The target was a bacterial DUF4242 domain-containing protein, represented here by a sequence that may be a single domain of it. The binder was a nanobody, varied by trying substitutions on a working design, the best found up to that point. All structures were predicted, and every effect on binding described here comes from a calculation on the modelled interface, with no experimental measurement behind it.

Target sequence: MPVYAAERDLPAITMDQLAGAQRAAIETSERSTAEGRPVRYIRSMYIPSEAHVTCLFEASNAEAVRDVNERAGIPFTRIVEAMDLTP

Starting nanobody: QVQLVESGGGLVQAGGSLRLSCTASGRTFSTYHVAWFRQAPGKERDRVSAISGFGISTWYHDSVKGRFTISRDNAKNTVYLQMNSLKPEDTAVYYCAANNKGNWLDPEDYDYWGQGTQVTVSS

Here is the predicted structure of the unmutated complex.
């Protein structure tokens, strides 16, 4: 499946809040998959100086990733197809 | 693992305002999704408003949009419901509920509930 990046600006977010958001993204992705819309959380990159988080998801389309993030209540500025370049 | 206590209910004239508070004990409340529900006598419990973990996503039932505002103060482990322009049909027991399962708009995912606070709006 393609990879998507969910980009987000999260001012004043704490590490505990990030951990909670990550857990919500994982659990909502698993629920989406069980409902027949496959979504898999891959990882996140957090840049504290910019208050910015990029989250990577594997999914069949951008709408599935949007649904997961909206259901989980995790805001995003855009969702864009990406390539996860691993060694 | 979280206990919720509502406060701020009471009797108010139509057109008036009340602010409900939901205060949590225990662990960091800021990561929980929180929703207000209400139940009038003989009616089913309805979701009124919700606020996501981190407090940046909010939802309102159409019947309260523009009149009610949900907010959170993470330092106080408290979520508020500011209720303005109250109507007799807003009369109900209001419940605060919390959810850490990640499905913030699904009422079935809310596992932690307060005891409720009565709001009565007179003509």
């Amino acid at each position: 499946m393609p990879v998507y990046a969910a980009e987000r600006d999260l001012p004043a977010i704490t590490m505990d809040q990030l951990a909670g958001a990550q857990r919500a993204a994982i659990e909502t992705s698993e629920r989406s998959t069980a409902e027949g819309r496959p979504v898999r959380y891959i990882r996140s990159m957090y840049i504290p100086s910019e208050a910015h988080v990029t989250c990577l998801f594997e999914a069949s389309n951008a709408e599935a990733v949007r649904d997961v993030n909206e259901r989980a209540g995790i805001p995003f500025t855009r969702i864009v197809e990406a390539m996860d370049l691993t060694p | 693992q979280v206990q919720l206590v509502e406060s701020g209910g009471g009797l108010v004239q139509a057109g008036g305002s009340l602010r409900l508070s939901c205060t949590a004990s225990g662990r960091t409340f800021s990561t929980y999704h929180v929703a207000w529900f209400r139940q009038a006598p003989g009616k089913e419990r309805d979701r009124v408003s919700a606020i996501s973990g981190f407090g940046i996503s909010t939802w309102y039932h159409d019947s309260v949009k523009g009149r009610f505002t949900i907010s959170r103060d993470n330092a106080k482990n408290t979520v508020y419901l500011q209720m303005n322009s109250l109507k007799p049909e807003d009369t109900a027991v209001y419940y605060c509920a919390a959810n850490n399962k990640g499905n913030w708009l699904d009422p079935e995912d809310y596992d932690y509930w307060g005891q409720g606070t009565q709001v009565t709006v007179s003509s």

The site on the target comprised a helical face bearing D16, Q17, G20, A21, R23, A24, E27, T28 and R31, the nearby loop residue I13, and a second helical segment, E70 to A72, which runs into a loop formed by G73, I74 and P75. Residues are numbered sequentially along each chain, without an antibody numbering scheme. The starting nanobody served as the first working design, although it could not be placed reliably on the target.

The first candidate, G102Q in the binder's CDR3, was predicted to destabilize the complex. Glutamine adds a polar side chain and restricts a backbone that glycine leaves flexible. Either change might have mattered, but the binding mode was uncertain with both residues, so no contact could be held responsible. The substitution was not kept.

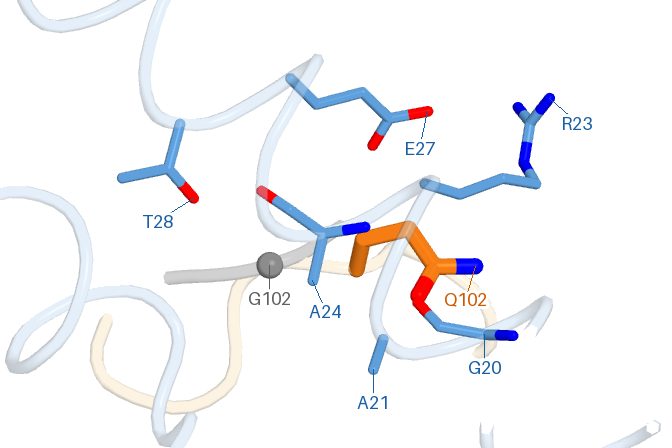
G102Q near target G20, A21, R23, A24, E27 and T28, with the old side chain gray, the new one orange and target residues blue, as in all the close-ups. Here and below, any dashes link polar atoms that lie close in one sampled model; the text follows the consensus of the predictions, so the two can differ.

S52D, in CDR2, gave a predicted loss. It replaced a small hydroxyl side chain with a carboxylate, which is costly to bury without a partner. The nanobody still had no dependable placement, leaving the cause unresolved, and S52 was retained.

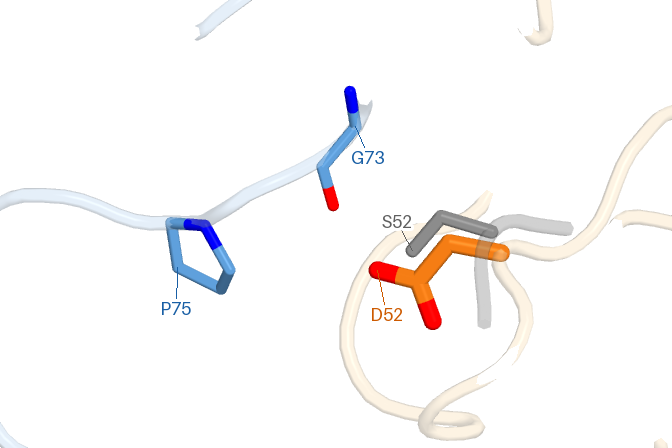
S52D with target G73 and P75.

With S52Q at the same position, the modelled interaction again became weaker. Glutamine is neutral, so negative charge could not be a common explanation for the two results. Its greater length was a possible factor, though the models were too uncertain to show this, and the candidate was discarded.

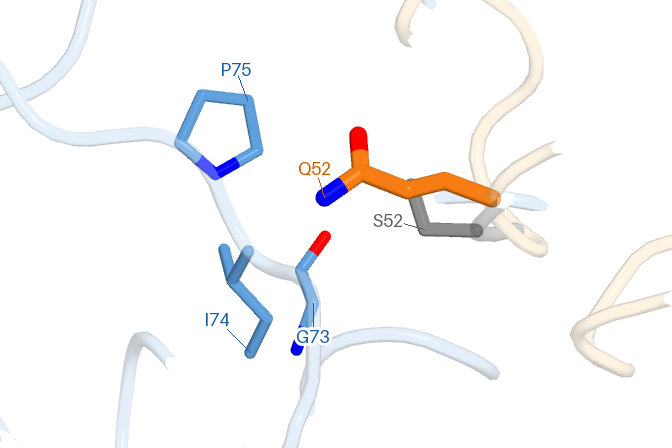
S52Q with target G73, I74 and P75.

The CDR3 substitution L105F left the predicted stability essentially unchanged. The contacts of the original leucine could not be assigned, and the phenylalanine did not consistently reach the target. A larger hydrophobic side chain has little to offer without a surface to cover, which may explain the indifference. Leucine stayed.

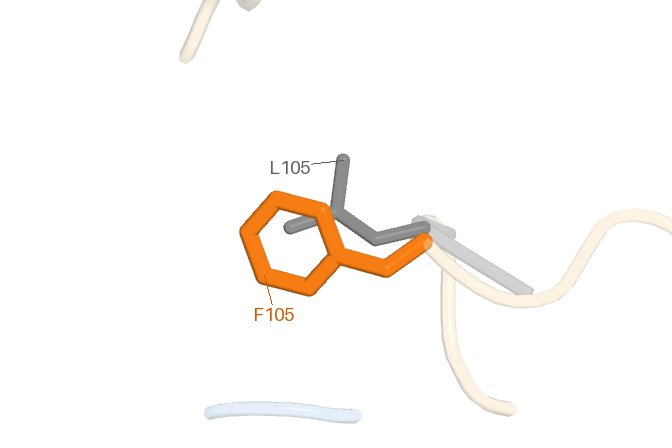
L105F, with the old binder laid onto the new pose and no target residue close enough to be drawn.

F54V/G102D was expected to be a weaker binder than the working design. It exchanged an aromatic ring in CDR2 for a small branched side chain and put a charge in place of the CDR3 glycine. With no trustworthy arrangement of the complex before or after, the loss could not be assigned to either substitution, and neither was adopted.

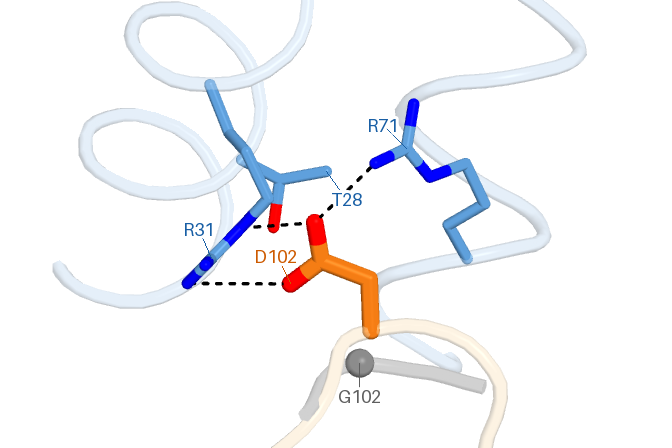
G102D from F54V/G102D, with the old binder laid onto the new pose, near target T28, R31 and R71.

S52Y also resulted in a predicted loss and was set aside. Acidic, neutral polar and aromatic replacements had now all fared worse than serine. Since each was larger, a preference for a small residue at binder position 52 was a reasonable inference, although the placement remained too doubtful to demonstrate crowding.

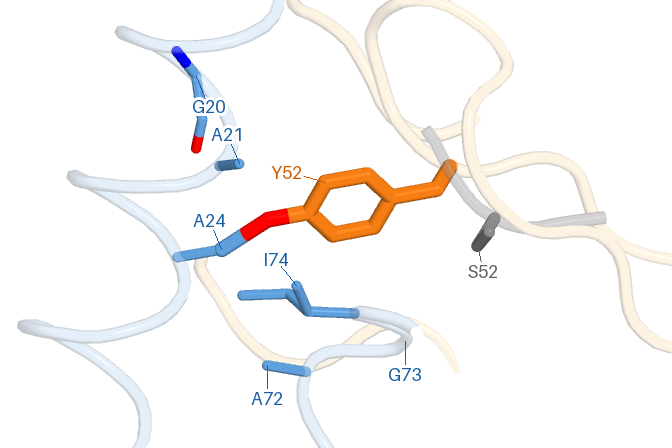
S52Y with target G20, A21, A24, A72, G73 and I74.

The CDR3 pair N103D/W104Y was predicted to stabilize the complex. A defined binding mode emerged, in which binder D103 formed salt bridges with target R31 and R71 and also lay against R71. Binder Y104 rested on target G73, and its backbone hydrogen-bonded to the backbone of R71. An acid suits a pair of arginines, while a glycine leaves room for a ring to approach the main chain. Both features may have helped, but their contributions were not separated. This candidate became the working design.

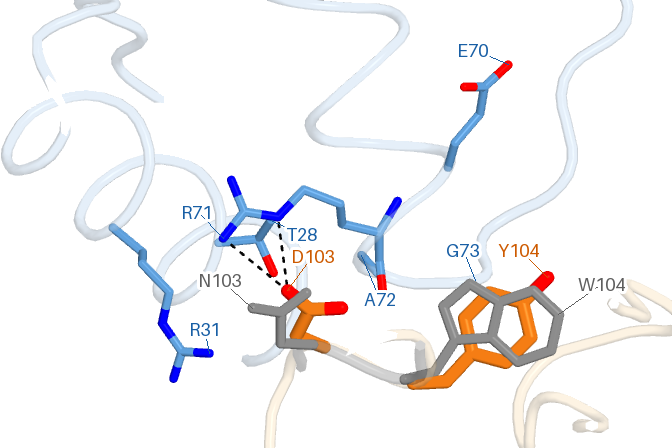
N103D/W104Y with target T28, R31, E70, R71, A72 and G73.

S30L/F54Q weakened the modelled interaction. In the working design, S30 of CDR1 only grazed target Q17, whereas binder F54 covered a largely nonpolar patch made of G20, A21, A24, G73 and I74. The candidate could no longer be positioned with any certainty. Replacing the ring with a polar amide was a plausible cause, but the leucine may also have contributed, and both substitutions were dropped.

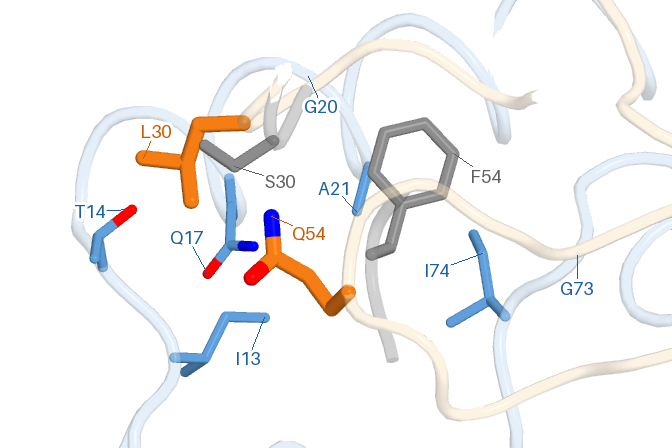
S30L/F54Q laid onto the earlier design's pose, with target I13, T14, Q17, G20, A21, G73 and I74.

For Y104T, the predicted loss was large. The tyrosine had lain on target G73 while making its backbone hydrogen bond to R71, and with threonine the binding mode became ill-defined. Threonine has the same backbone groups, so the result suggested that the ring helped hold this part of CDR3 in place. Y104 was kept, though a ring alone was evidently insufficient, since the uncertain starting design had carried tryptophan here.

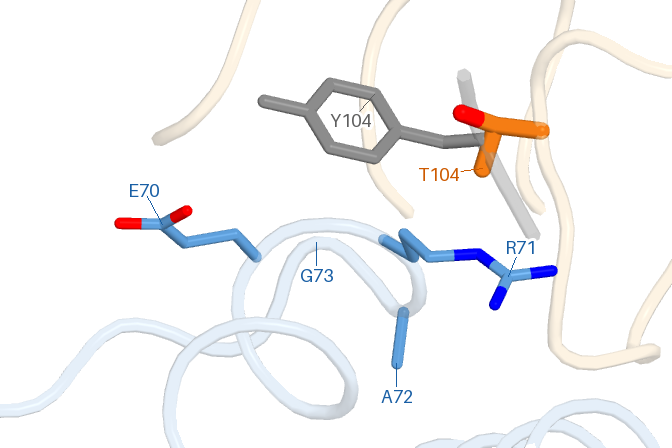
Y104T with target E70, R71, A72 and G73.

F54Y made no appreciable difference to the modelled interaction. Tyrosine preserved the contacts with target G20, A21, A24 and I74, but the contact with G73 disappeared, as did a hydrogen bond from the backbone of binder G53 to target Q17. The shared aromatic ring appeared to do most of the work, with no net benefit from the hydroxyl. The working design kept phenylalanine.

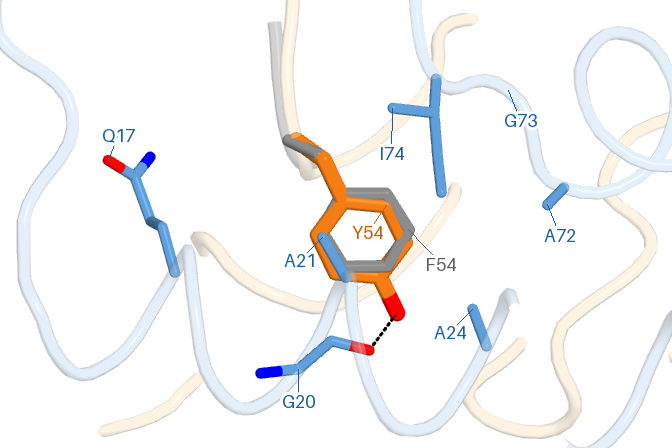
F54Y with target Q17, G20, A21, A24, A72, G73 and I74.

At the next CDR2 position, G55E was predicted to destabilize the complex. The glycine had made no persistent contact with the target, yet glutamate left the nanobody without a reliable orientation. No lost side-chain contact accounted for this, although a charge may have been unwelcome so near the nonpolar patch. The candidate was not pursued.

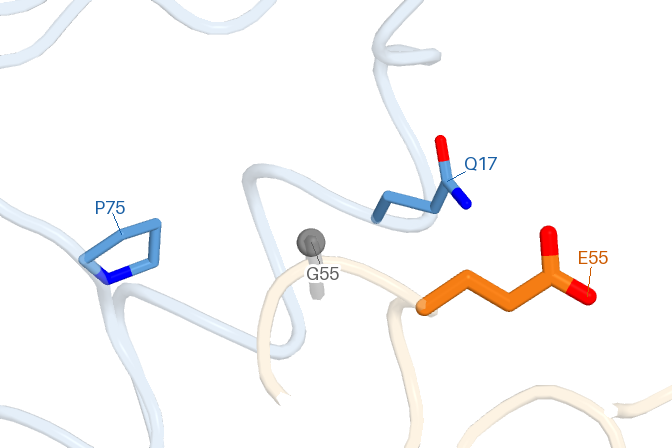
G55E with target Q17 and P75.

I56Y, also in CDR2, produced a predicted gain and was carried forward. Neither isoleucine nor tyrosine was in consistent contact with the target, so the contacts did not explain the improvement. An indirect effect on the shape of the loop was possible but was not established.

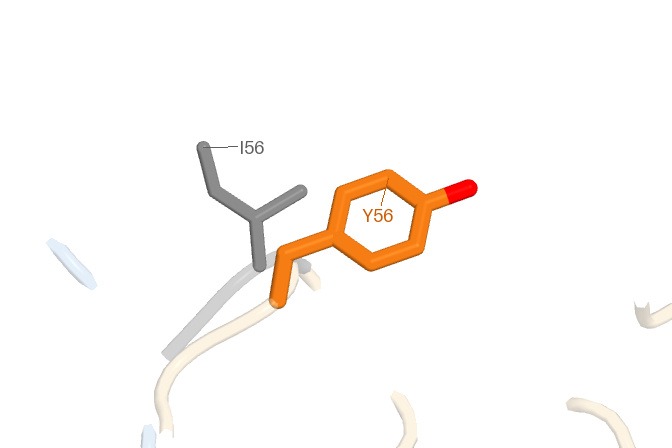
I56Y, with no target residue close enough to be drawn.

With G55I, the modelled interaction became stronger. Binder G55 by now just brushed target P75, and isoleucine settled against both P75 and A21. The surroundings also shifted: the backbone hydrogen bond to target Q17 passed from binder G53 to F54, while binder T31 and S52 lost their contacts with target D16 and G73, respectively. Read alongside G55E, this suggested that position 55 had room for a side chain and favored a hydrophobic one, matching the alanine and proline opposite. I55 joined the working design.

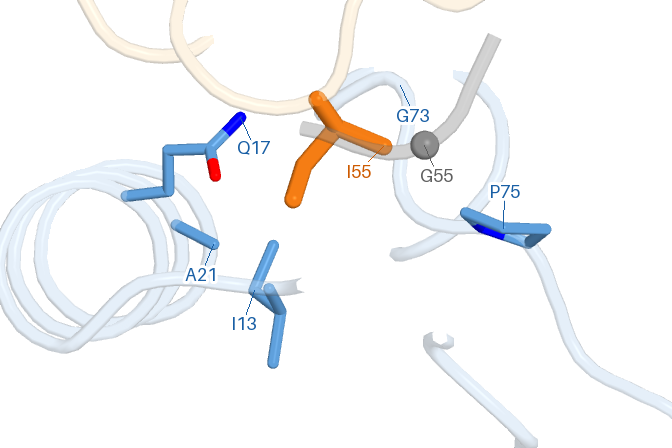
G55I with target I13, Q17, A21, G73 and P75.

The CDR3 candidate D109L was expected to be a stronger binder. Aspartate had formed a salt bridge with target R31, and leucine lay against the same arginine instead. The salt bridge between binder D106 and R31 was lost as well. Exposed ion pairs often contribute little because water competes for both charges, and arginine has an aliphatic stem that a leucine can cover. Such a trade may explain the result, and L109 was incorporated.

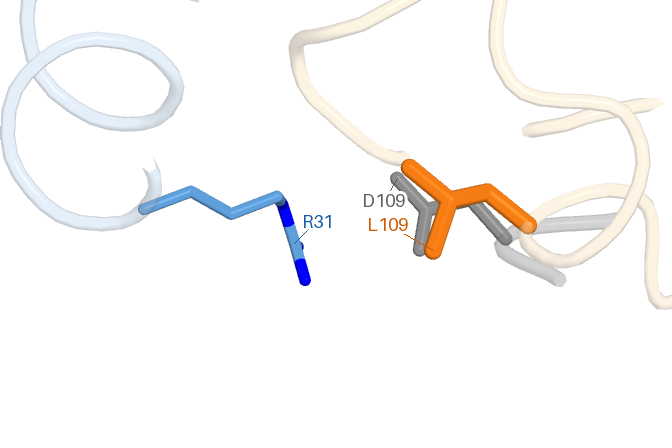
D109L with target R31.

F54Q/K101D was predicted to destabilize the complex greatly. Binder F54 now lay against target Q17 and G20, with its backbone hydrogen-bonded to Q17. Glutamine kept that bond and touched G20 and A21, while binder I55 gained a contact with target L10. In CDR3, K101 had made only glancing contact with target E27, and D101 brought a like charge close to that glutamate while forming a salt bridge with R31. The missing ring and the repulsion were both plausible causes, but could not be disentangled. Neither substitution was retained.

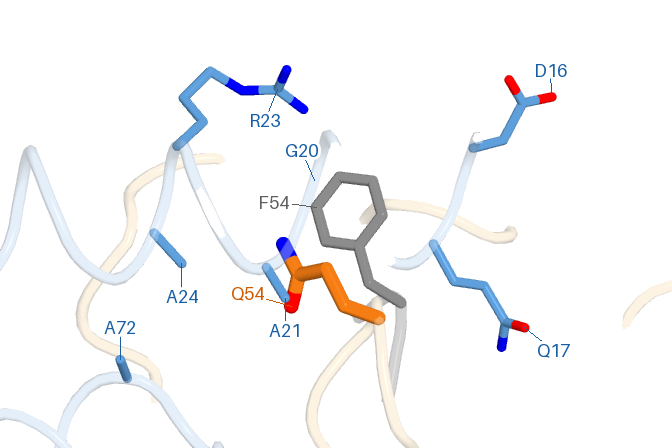
F54Q from F54Q/K101D, with target D16, Q17, G20, A21, R23, A24 and A72.

F54V on its own caused a large predicted loss. Valine maintained the backbone hydrogen bond to target Q17 and the contacts with Q17 and G20, and it also touched A21, while binder I55 reached target I74. The contacts alone therefore did not explain the decline. Given that tyrosine had been tolerated and that every candidate with valine or glutamine here had fared worse, the likeliest inference was that this shallow surface favored a broad, flat ring. F54 remained.

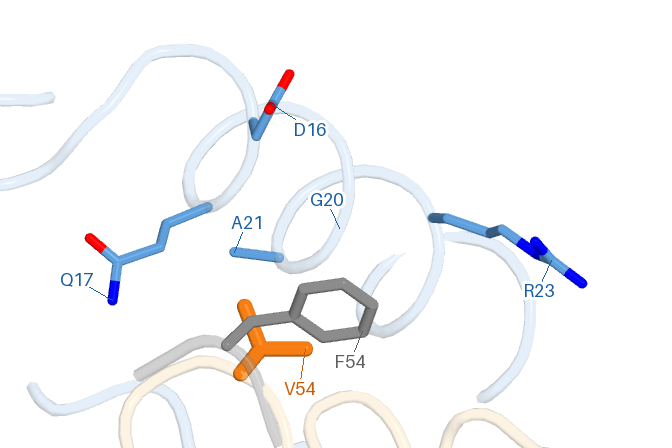
F54V with target D16, Q17, G20, A21 and R23.

The best design overall carried G55I/I56Y/N103D/W104Y/D109L. It had a confidently predicted interface and was expected to be a much stronger binder than the starting nanobody.

Final sequence: QVQLVESGGGLVQAGGSLRLSCTASGRTFSTYHVAWFRQAPGKERDRVSAISGFIYSTWYHDSVKGRFTISRDNAKNTVYLQMNSLKPEDTAVYYCAANNKGDYLDPELYDYWGQGTQVTVSS

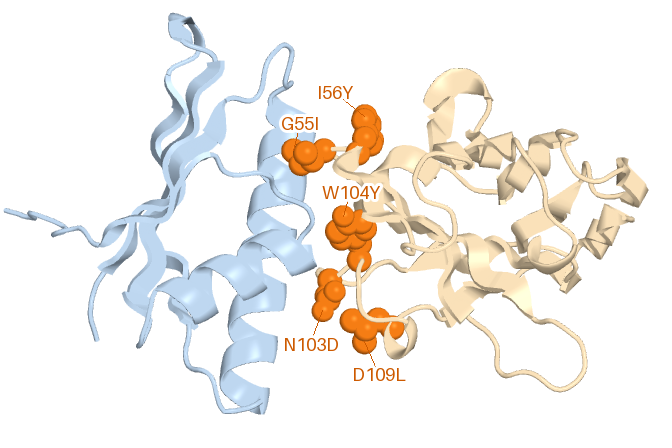
The whole final complex, with the target pale blue, the binder pale orange and the side chains that differ from the start shown as orange spheres.

For this target, the predictions favored an interface shared between CDR2 and CDR3. In CDR2, they called for an aromatic residue at position 54, lying on target Q17 and G20 with its backbone bonded to Q17, and a hydrophobic residue at 55 against A21 and P75. Binder S57 supported these by contacting target G73 and hydrogen-bonding to its backbone, and tyrosine was preferred to isoleucine at 56 for reasons that stayed unclear. In CDR3, the favored arrangement surrounded target R71 with an acid at 103 for a salt bridge, a tyrosine at 104 that bonded backbone to backbone and also covered G73, and a leucine at 105. The backbone of binder G102 hydrogen-bonded to target E27, and leucine at 109 was preferred to aspartate against R31.

The predictions argued against removing the ring at binder position 54 or 104 and against glutamate at 55. More tentatively, they disfavored enlarging S52 or replacing G102, both tested only while the binding mode was uncertain, and placing an acid at 101 beside target E27, tested only together with another substitution.